# Minibinder design against a Gimesia DUF488 family protein

The site on this DUF488 family protein from Gimesia posed a mixed chemical problem. Exposed nonpolar side chains lay on separate helices, with acidic and basic residues around them, so a binder had to cover greasy surface while accommodating nearby charges. All structures and binding effects described here were computed, not measured.

Target sequence: MSNIEKWIEPIRDKTPMTNYRFHVCSVHIDDLVTHETDSVVWCDSYVPPGNLRNELWWLPGLNPNRELQEWFSHHPELWYEFRRRYRCQLISQVSLCEQLRSLACQGLLILVYQSGSANQNLATVIEDQLIHLECQHRWSAGLMIGGHTFPVRSEIIALGGLWYTKHKTWMMPDKQSWRYIVDLLPGDF

Starting binder, 67 residues: MKLLSKEPLDYRQLRRLILMIRRVTPEYEITPDGDFIFRFTLPSGRRLRVHVRFHDPENITVETYEL

Structure prediction before any mutation:
Amino acid sequence: MSNIEKWIEPIRDKTPMTNYRFHVCSVHIDDLVTHETDSVVWCDSYVPPGNLRNELWWLPGLNPNRELQEWFSHHPELWYEFRRRYRCQLISQVSLCEQLRSLACQGLLILVYQSGSANQNLATVIEDQLIHLECQHRWSAGLMIGGHTFPVRSEIIALGGLWYTKHKTWMMPDKQSWRYIVDLLPGDF
Amino acid sequence: MKLLSKEPLDYRQLRRLILMIRRVTPEYEITPDGDFIFRFTLPSGRRLRVHVRFHDPENITVETYEL
């Protein structure tokens, strides 16, 4: 947890999230603080703690299959191969991942993990897949920003733009935000 | 203005930080250099200024100041 996150944690429950388009984050169970409008999903192979069972969604279909989990238990140093194989399994879980993407478009989706490091856990792999799916939706809707985007990079993020790694381009959440950024691009003197 | 912290972030951490800050304040500023500025007041009355130096998704630094 960053230093700034520690300072804002006591007050973050006072303001409901508004004006956001597609919001997902991964949080370690020890750092979990929720708002009543959040969608909270358990993203770990272990069973969620009993005291939290009614507070979060447990979706075993998101877990790596037994073969992959057993393989990783004998090869814990091979995170990137595990991630690659696990990502392939998530791709096949189309309906479930699209439901999660939809929840992230309606409010904050919190993916909770217990095992692994902050950047190497099941929740981060699921998060990356959901971002990819959202970028695919935006790409299909023609919401990409082309050209020299460096001068407007922070405006893009502030309006809910996502970086689409596959095409190395920014993807805006709607036509209004897309148009606003296009109008800011260099070359319109 | 007193520097409280300066830390590097990756893009995932930046997205998480922005989500957390915007839960407490929806307002932000963008500097001419393209950085973010967030200002908010803690329940204790302390006022904070958070400066996100954002060069690209792989080169991000967050500086936190007390006003």
């Amino acid at each position: 947890m960053s230093n700034i996150e520690k300072w804002i944690e006591p007050i973050r429950d006072k303001t409901p999230m508004t004006n956001y388009r597609f919001h997902v984050c991964s949080v370690h169970i020890d750092d979990l603080v929720t708002h009543e409008t959040d969608s909270v999903v358990w993203c770990d192979s272990y069973v969620p703690p009993g005291n939290l069972r009614n507070e979060l969604w447990w979706l075993p279909g998101l877990n790596p299959n037994r073969e992959l989990q057993e393989w990783f238990s004998h090869h814990p140093e091979l995170w990137y191969e595990f991630r690659r194989r696990y990502r392939c399994q998530l791709i096949s879980q189309v309906s479930l991942c699209e439901q999660l993407r939809s929840l992230a478009c309606q409010g904050l989706l919190i993916l909770v993990y217990q095992s692994g490091s902050a950047n190497q856990n099941l929740a981060t792999v699921i998060e990356d897949q959901l971002i990819h799916l959202e970028c695919q939706h935006r790409w299909s809707a023609g919401l990409m920003i082309g050209g020299h985007t460096f001068p407007v990079r922070s405006e893009i993020i502030a309006l809910g733009g996502l970086w689409y790694t596959k095409h190395k381009t920014w993807m805006m959440p709607d036509k209004q935000s897309w148009r606003y950024i296009v109008d800011l691009l260099p070359g319109d003197f | 203005m007193k520097l409280l912290s300066k830390e590097p972030l990756d893009y995932r951490q930046l997205r998480r930080l922005i989500l957390m800050i915007r839960r407490v304040t929806p307002e932000y500023e963008i500097t001419p250099d393209g950085d973010f500025i967030f200002r908010f007041t803690l329940p204790s009355g302390r006022r904070l200024r958070v400066h996100v130096r954002f060069h690209d998704p792989e080169n991000i630094t967050v500086e936190t100041y007390e006003l």

Each design was made from the reference, meaning the best design up to that point, and was compared with it. Swaps always refer to the binder.

Design 1. M20A and R22A shortened two side chains on the binder's helix. Met20 had rested against target Glu5, Ile8 and Arg12, while Arg22 had hydrogen-bonded to target Tyr20 and the backbone of Ala158. Predicted affinity was about the same, and the starting binder remained the reference. Both alanines made little contact, but a new salt bridge from binder Asp35 to target Arg153 may have helped offset the loss.

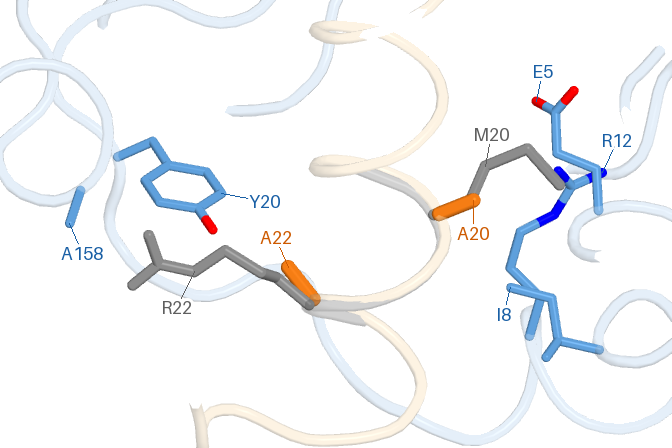
M20A and R22A beside target Glu5, Ile8, Arg12, Tyr20 and Ala158, with old side chains in gray, new ones in orange and target residues in blue. Throughout, dashed lines are the polar contacts of just the one model drawn; some don't hold up in repeat predictions, and the text doesn't count them.

Design 2. M20K replaced the same methionine, which lay against target Glu5, Ile8 and Arg12, and E63Y changed a residue in the last strand that had no lasting target contact. Predicted affinity rose, and both swaps entered the reference. Lys20 formed a salt bridge with target Glu5, whereas Tyr63 found no steady partner. Charge pairing was the likelier explanation, although the swaps were not tested separately.

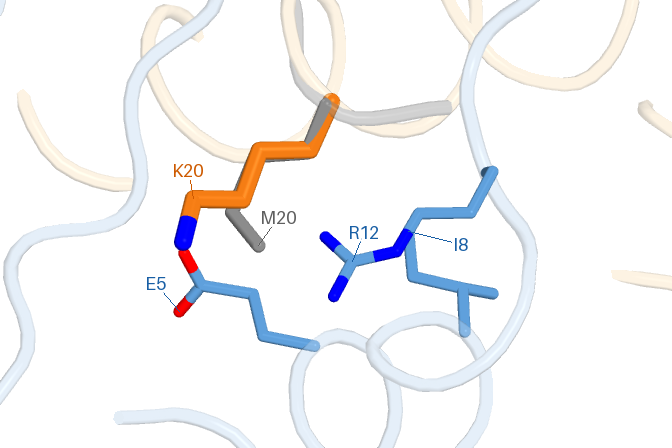
M20K with target Glu5, Ile8 and Arg12.

Design 3. R15K and R22Q altered two helix arginines. Arg15 had touched target Glu127, Ile131 and the backbone of Val24, and Arg22 had bonded to target Tyr20. The pair was expected to reduce affinity and was dropped. Lys15 kept the Glu127 salt bridge but lost the backbone hydrogen bond, and Gln22 let go of Tyr20. Arginine's reach and multiple hydrogen-bond donors probably mattered at one or both positions.

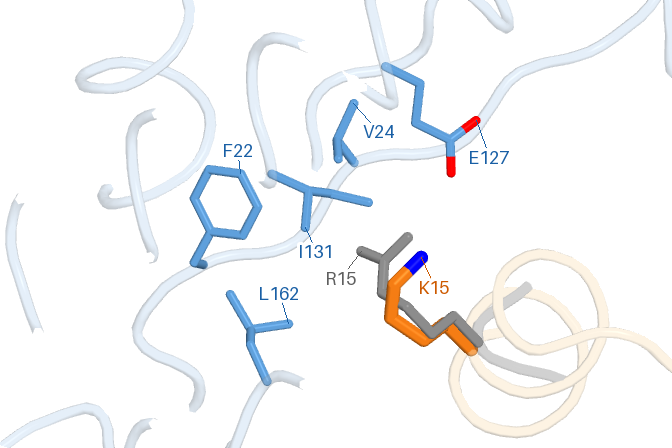
R15K with target Phe22, Val24, Glu127, Ile131 and Leu162.

Design 4. T64I replaced a threonine in the last strand that leaned on target Trp7. Predicted affinity hardly moved, so the reference stood. Ile64 reached target Ile4 as well as Trp7, a reasonable nonpolar match. However, binder Arg12 and Arg15 lost hydrogen bonds to the target backbone, which may have cancelled any benefit.

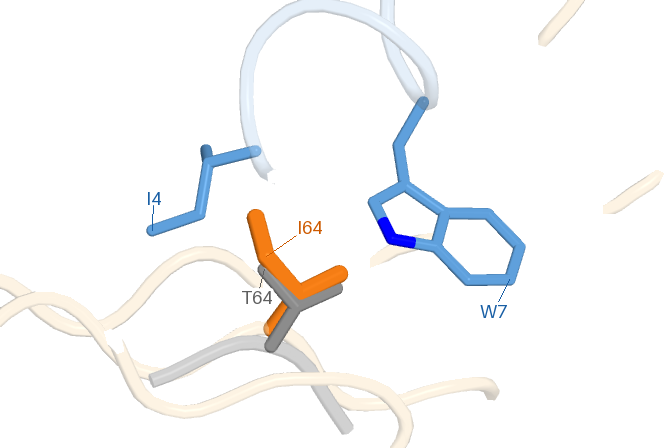
T64I with target Ile4 and Trp7.

Design 5. D33E lengthened a loop residue whose backbone had bonded to target Arg153, and F54D replaced a strand phenylalanine lying against target Arg153 and Ile157. Predicted affinity fell sharply, and neither swap was kept. The binder could no longer be placed reliably, so its new contacts were unknown. Putting a carboxylate where a ring had covered nonpolar surface was a plausible cause.

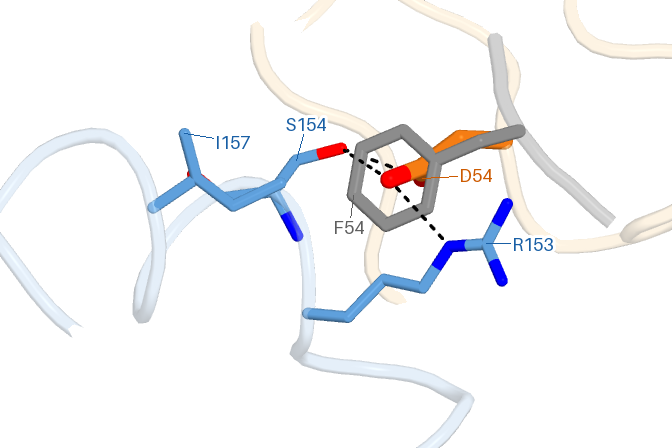
F54D with target Arg153, Ser154 and Ile157.

Design 6. D10L changed a loop aspartate, just before the helix, that only grazed target Asn119. Predicted affinity was lower, and the swap was discarded. Leu10 was equally peripheral, and its contacts did not explain the result. Binder Arg12 and Arg15 lost bonds to the target backbone, so the aspartate may have helped organize the start of the helix.

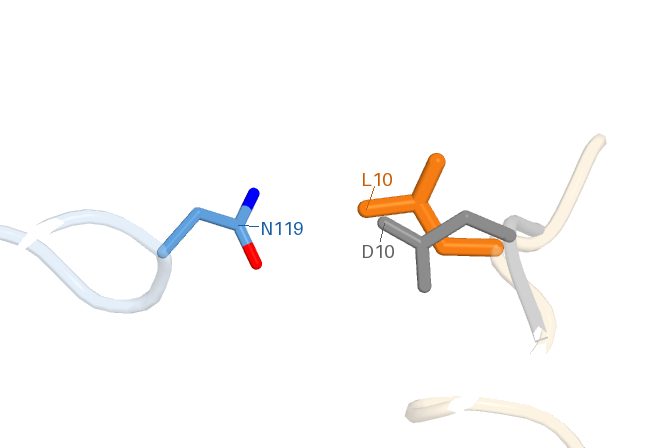
D10L with target Asn119.

Design 7. I18Q and V24Y changed two nonpolar helix residues. Ile18 had brushed target Ile157, and Val24 had sat against target Ile11. Predicted affinity was far lower, leaving the reference unchanged. No dependable bound arrangement emerged. Glutamine may have disturbed the binder's own packing, or tyrosine may have been too bulky beside Ile11.

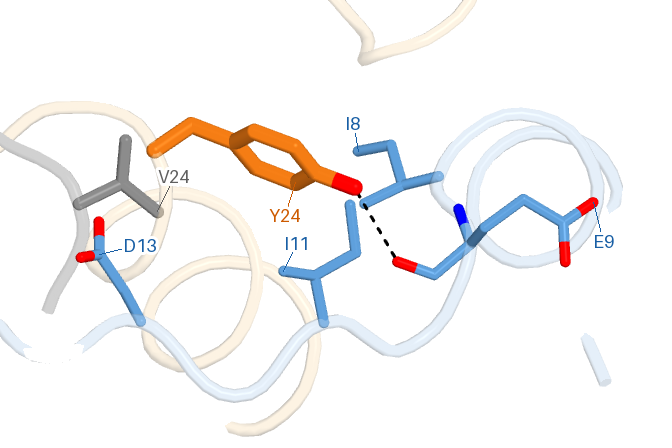
V24Y with target Ile8, Glu9, Ile11 and Asp13.

Design 8. P43N replaced a loop proline resting on target Pro10 and Ile11, and T64L replaced the threonine next to target Trp7. Together they were expected to enhance affinity, and this design became the reference. Asn43 made only faint contact, while Leu64 covered target Ile4 and Trp7. Better nonpolar packing may have helped, but isoleucine had reached the same residues in design 4 without a gain. Leucine's shape or the altered loop could have made the difference.

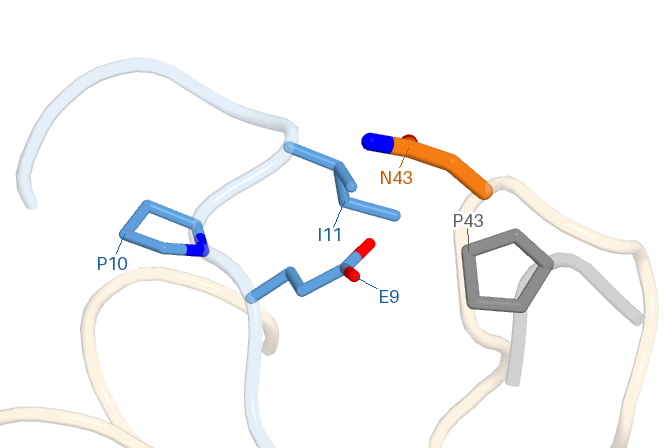
P43N with target Glu9, Pro10 and Ile11.

Design 9. E7S shortened a glutamate in the first strand that lay along target Ser2, Asn3 and Ile4 and hydrogen-bonded to the backbone of the latter two. Predicted affinity fell, so Glu7 stayed. Ser7 touched only Ile4 and made neither bond. The glutamate probably capped the exposed backbone amides at the start of the target's first helix, a role that suits a negative charge.

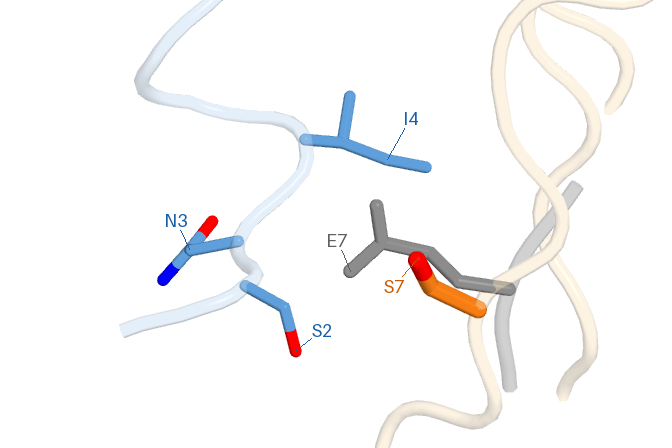
E7S with target Ser2, Asn3 and Ile4.

Design 10. F36L exchanged a strand phenylalanine that pressed against target Ser154, Ile157 and Ala158. Predicted affinity was higher, and the swap joined the reference. Leu36 only skimmed those residues, so its own contacts did not account for the gain. Elsewhere, binder Phe54 reached target Ser154 and binder Leu19 reached target Tyr20. A smaller but still nonpolar side chain may have let the surrounding interface settle.

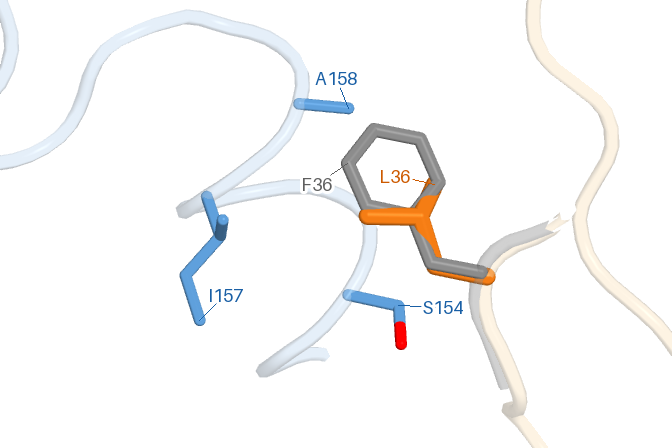
F36L with target Ser154, Ile157 and Ala158.

Design 11. F54E put an acid in place of the ring that covered target Phe150, Arg153, Ser154 and Ile157. It was expected to reduce affinity greatly and was rejected. Glu54 held on to Arg153 alone, and binder Asp33 lost its backbone bond to that residue. As design 5 had suggested, this patch appeared to need nonpolar cover despite the nearby positive charge.

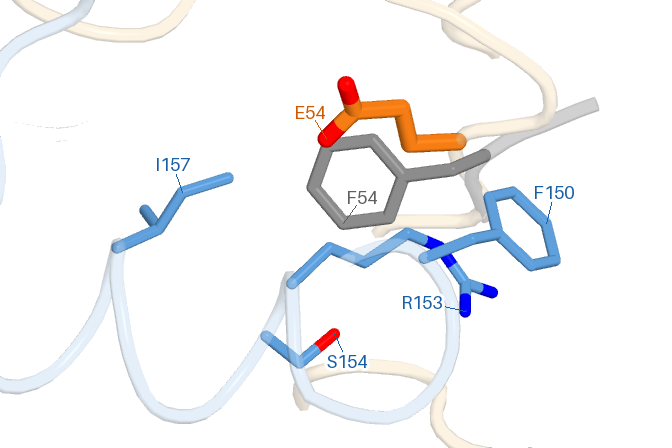
F54E with target Phe150, Arg153, Ser154 and Ile157.

Design 12. E7K reversed the charge of the glutamate bonded to the backbone of target Asn3 and Ile4, and R46K changed a strand arginine lying on target Trp7. Predicted affinity fell, and both swaps were set aside. Lys46 still touched Trp7, but Lys7 lost the bonds and scarcely reached target Ser2. Position 7 was the likelier cause, since lysine's ammonium group cannot accept hydrogen bonds from amides.

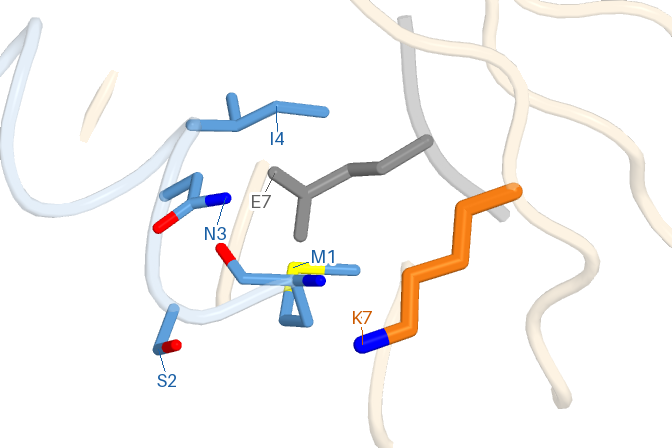
E7K with target Met1, Ser2, Asn3 and Ile4.

Design 13. L36S placed a small polar residue where leucine had lightly touched target Ser154, Ile157 and Ala158. Predicted affinity fell steeply, and Leu36 was retained. Ser36 gained a hydrogen bond to target Ser154, but binder Phe54 lost contact with that residue and binder Asp33 lost its bond to target Arg153. Leucine's nonpolar bulk probably supported its neighbors in a way that serine could not.

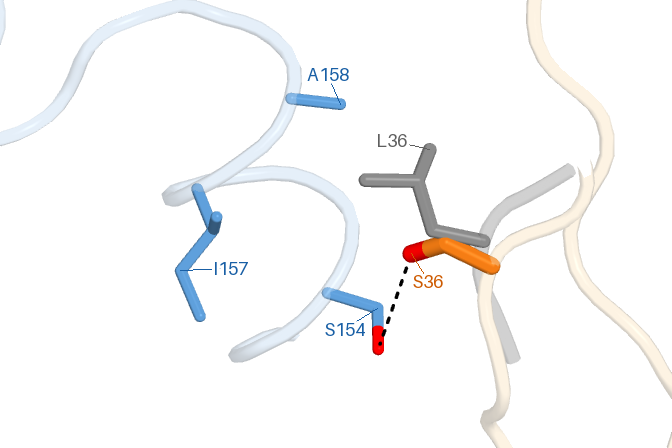
L36S with target Ser154, Ile157 and Ala158.

Design 14. E7Q neutralized the glutamate at the backbone of target Asn3 and Ile4, and V62N made a strand valine beside target Ile4 polar. Predicted affinity was lower, and neither swap was adopted. Gln7 bonded to target Ser2 instead, while Asn62 stayed against Ile4. Losing the cap, placing an amide on nonpolar surface, or both could have been responsible.

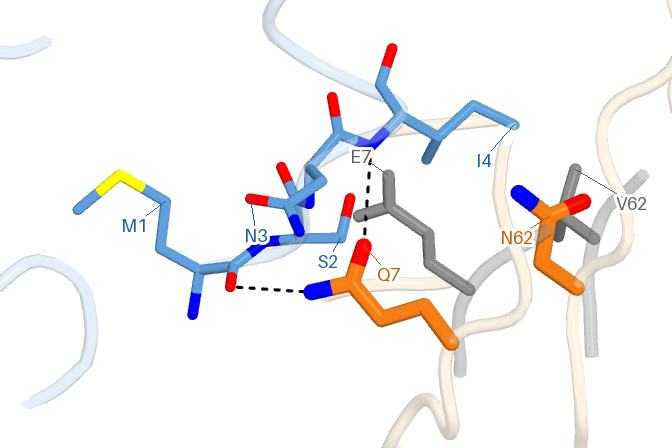
E7Q and V62N with target Met1, Ser2, Asn3 and Ile4.

Design 15. L17F enlarged a helix leucine nestled against target Ile4, Glu5 and Ile8. G34Y added a ring to a strand glycine whose backbone bonded to target Arg153 and Ser154. Predicted affinity was much lower, and the reference was kept. Phe17 had the same partners as leucine. Tyr34 reached target Pro151, but both it and binder Asp33 lost their backbone bonds to Arg153. The tyrosine may have displaced this turn, though crowding by Phe17 could not be excluded.

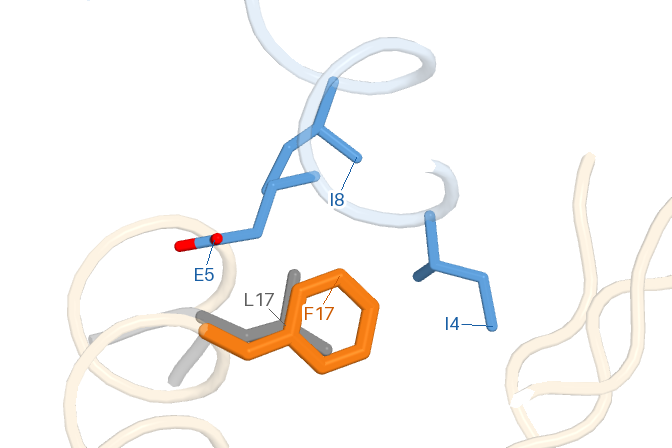
L17F with target Ile4, Glu5 and Ile8.

Design 16. L19D replaced a helix leucine lying on target Tyr20 and His23, and G34W replaced the glycine bonded to target Arg153 and Ser154. The combination was expected to reduce affinity severely and was not carried forward. Asp19 made only glancing contacts. Trp34 touched target Pro151, while binder positions 33 to 35 all lost their links to Arg153. Lost nonpolar packing and bulk at the turn were both plausible causes.

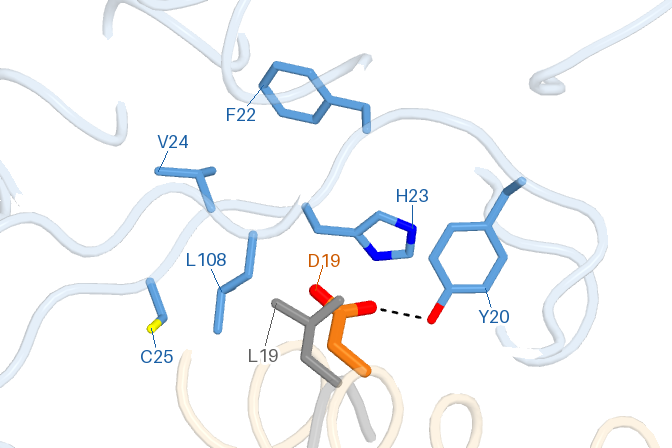
L19D with target Tyr20, Phe22, His23 and Val24.

Design 17. R23L removed a helix arginine that touched target His35 and paired with target Asp38, and Y28F removed the hydroxyl of a loop tyrosine on target Ala158. Predicted affinity was essentially unchanged, and the swaps were not kept. Leu23 lay against target Arg12 and Pro16, and Phe28 added target Leu159. The new packing may have balanced the loss of polar links to target Asp38 and Arg153.

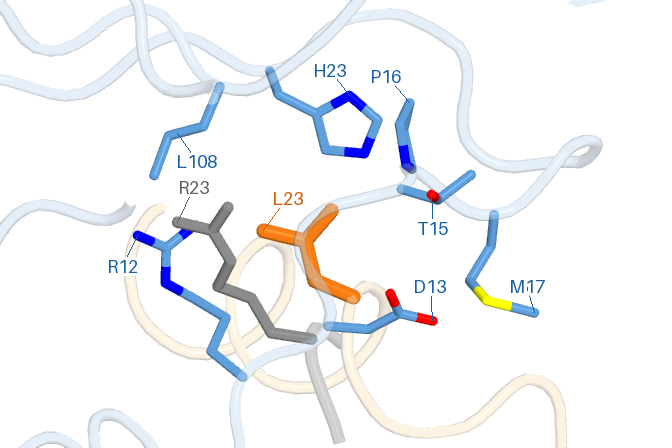
R23L with target Arg12, Thr15, Pro16 and Met17.

The best binder overall was design 10, which carried M20K, F36L, P43N, E63Y and T64L. Its predicted affinity was far higher than that of the starting binder, and its interface was modelled with confidence.

Final sequence: MKLLSKEPLDYRQLRRLILKIRRVTPEYEITPDGDLIFRFTLNSGRRLRVHVRFHDPENITVYLYEL

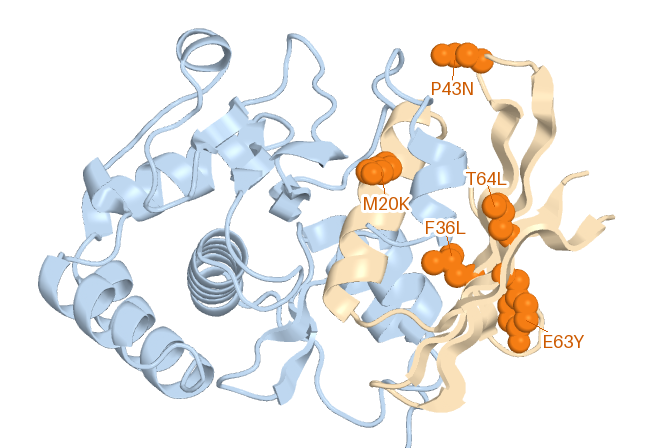
The final complex, with the target in pale blue, the binder in pale orange and side chains that differ from the start as orange spheres.

For this target, the predictions favored nonpolar cover on two patches. Binder Leu4, Leu17, Ile21, Val24, Phe40, Leu42, Val62 and Leu64 enclosed the ridge of target Ile4, Trp7, Ile8 and Ile11. Binder Phe54 covered the patch around target Phe150 and Ile157, where leucine at binder position 36 was preferred to either phenylalanine or serine. Between the patches, binder Leu19 rested on target Tyr20 and His23.

The favored designs also matched the target's polar groups. Binder Arg12, Arg15, Arg16 and Lys20 faced the acidic target residues Glu5, Glu9, Glu127 and Asp128. Glutamate at binder position 7 met the start of the target's first helix, and a compact turn at binder Gly34 bonded to target Arg153 and Ser154.

The predictions argued most directly against an acid at binder position 54, serine at 36 or 7, and leucine at 10. With less certainty, because the swaps came in pairs, they disfavored large rings at 17, 24 or 34, polar residues at 18, 19 or 62, and giving up Arg15 and Arg22 together.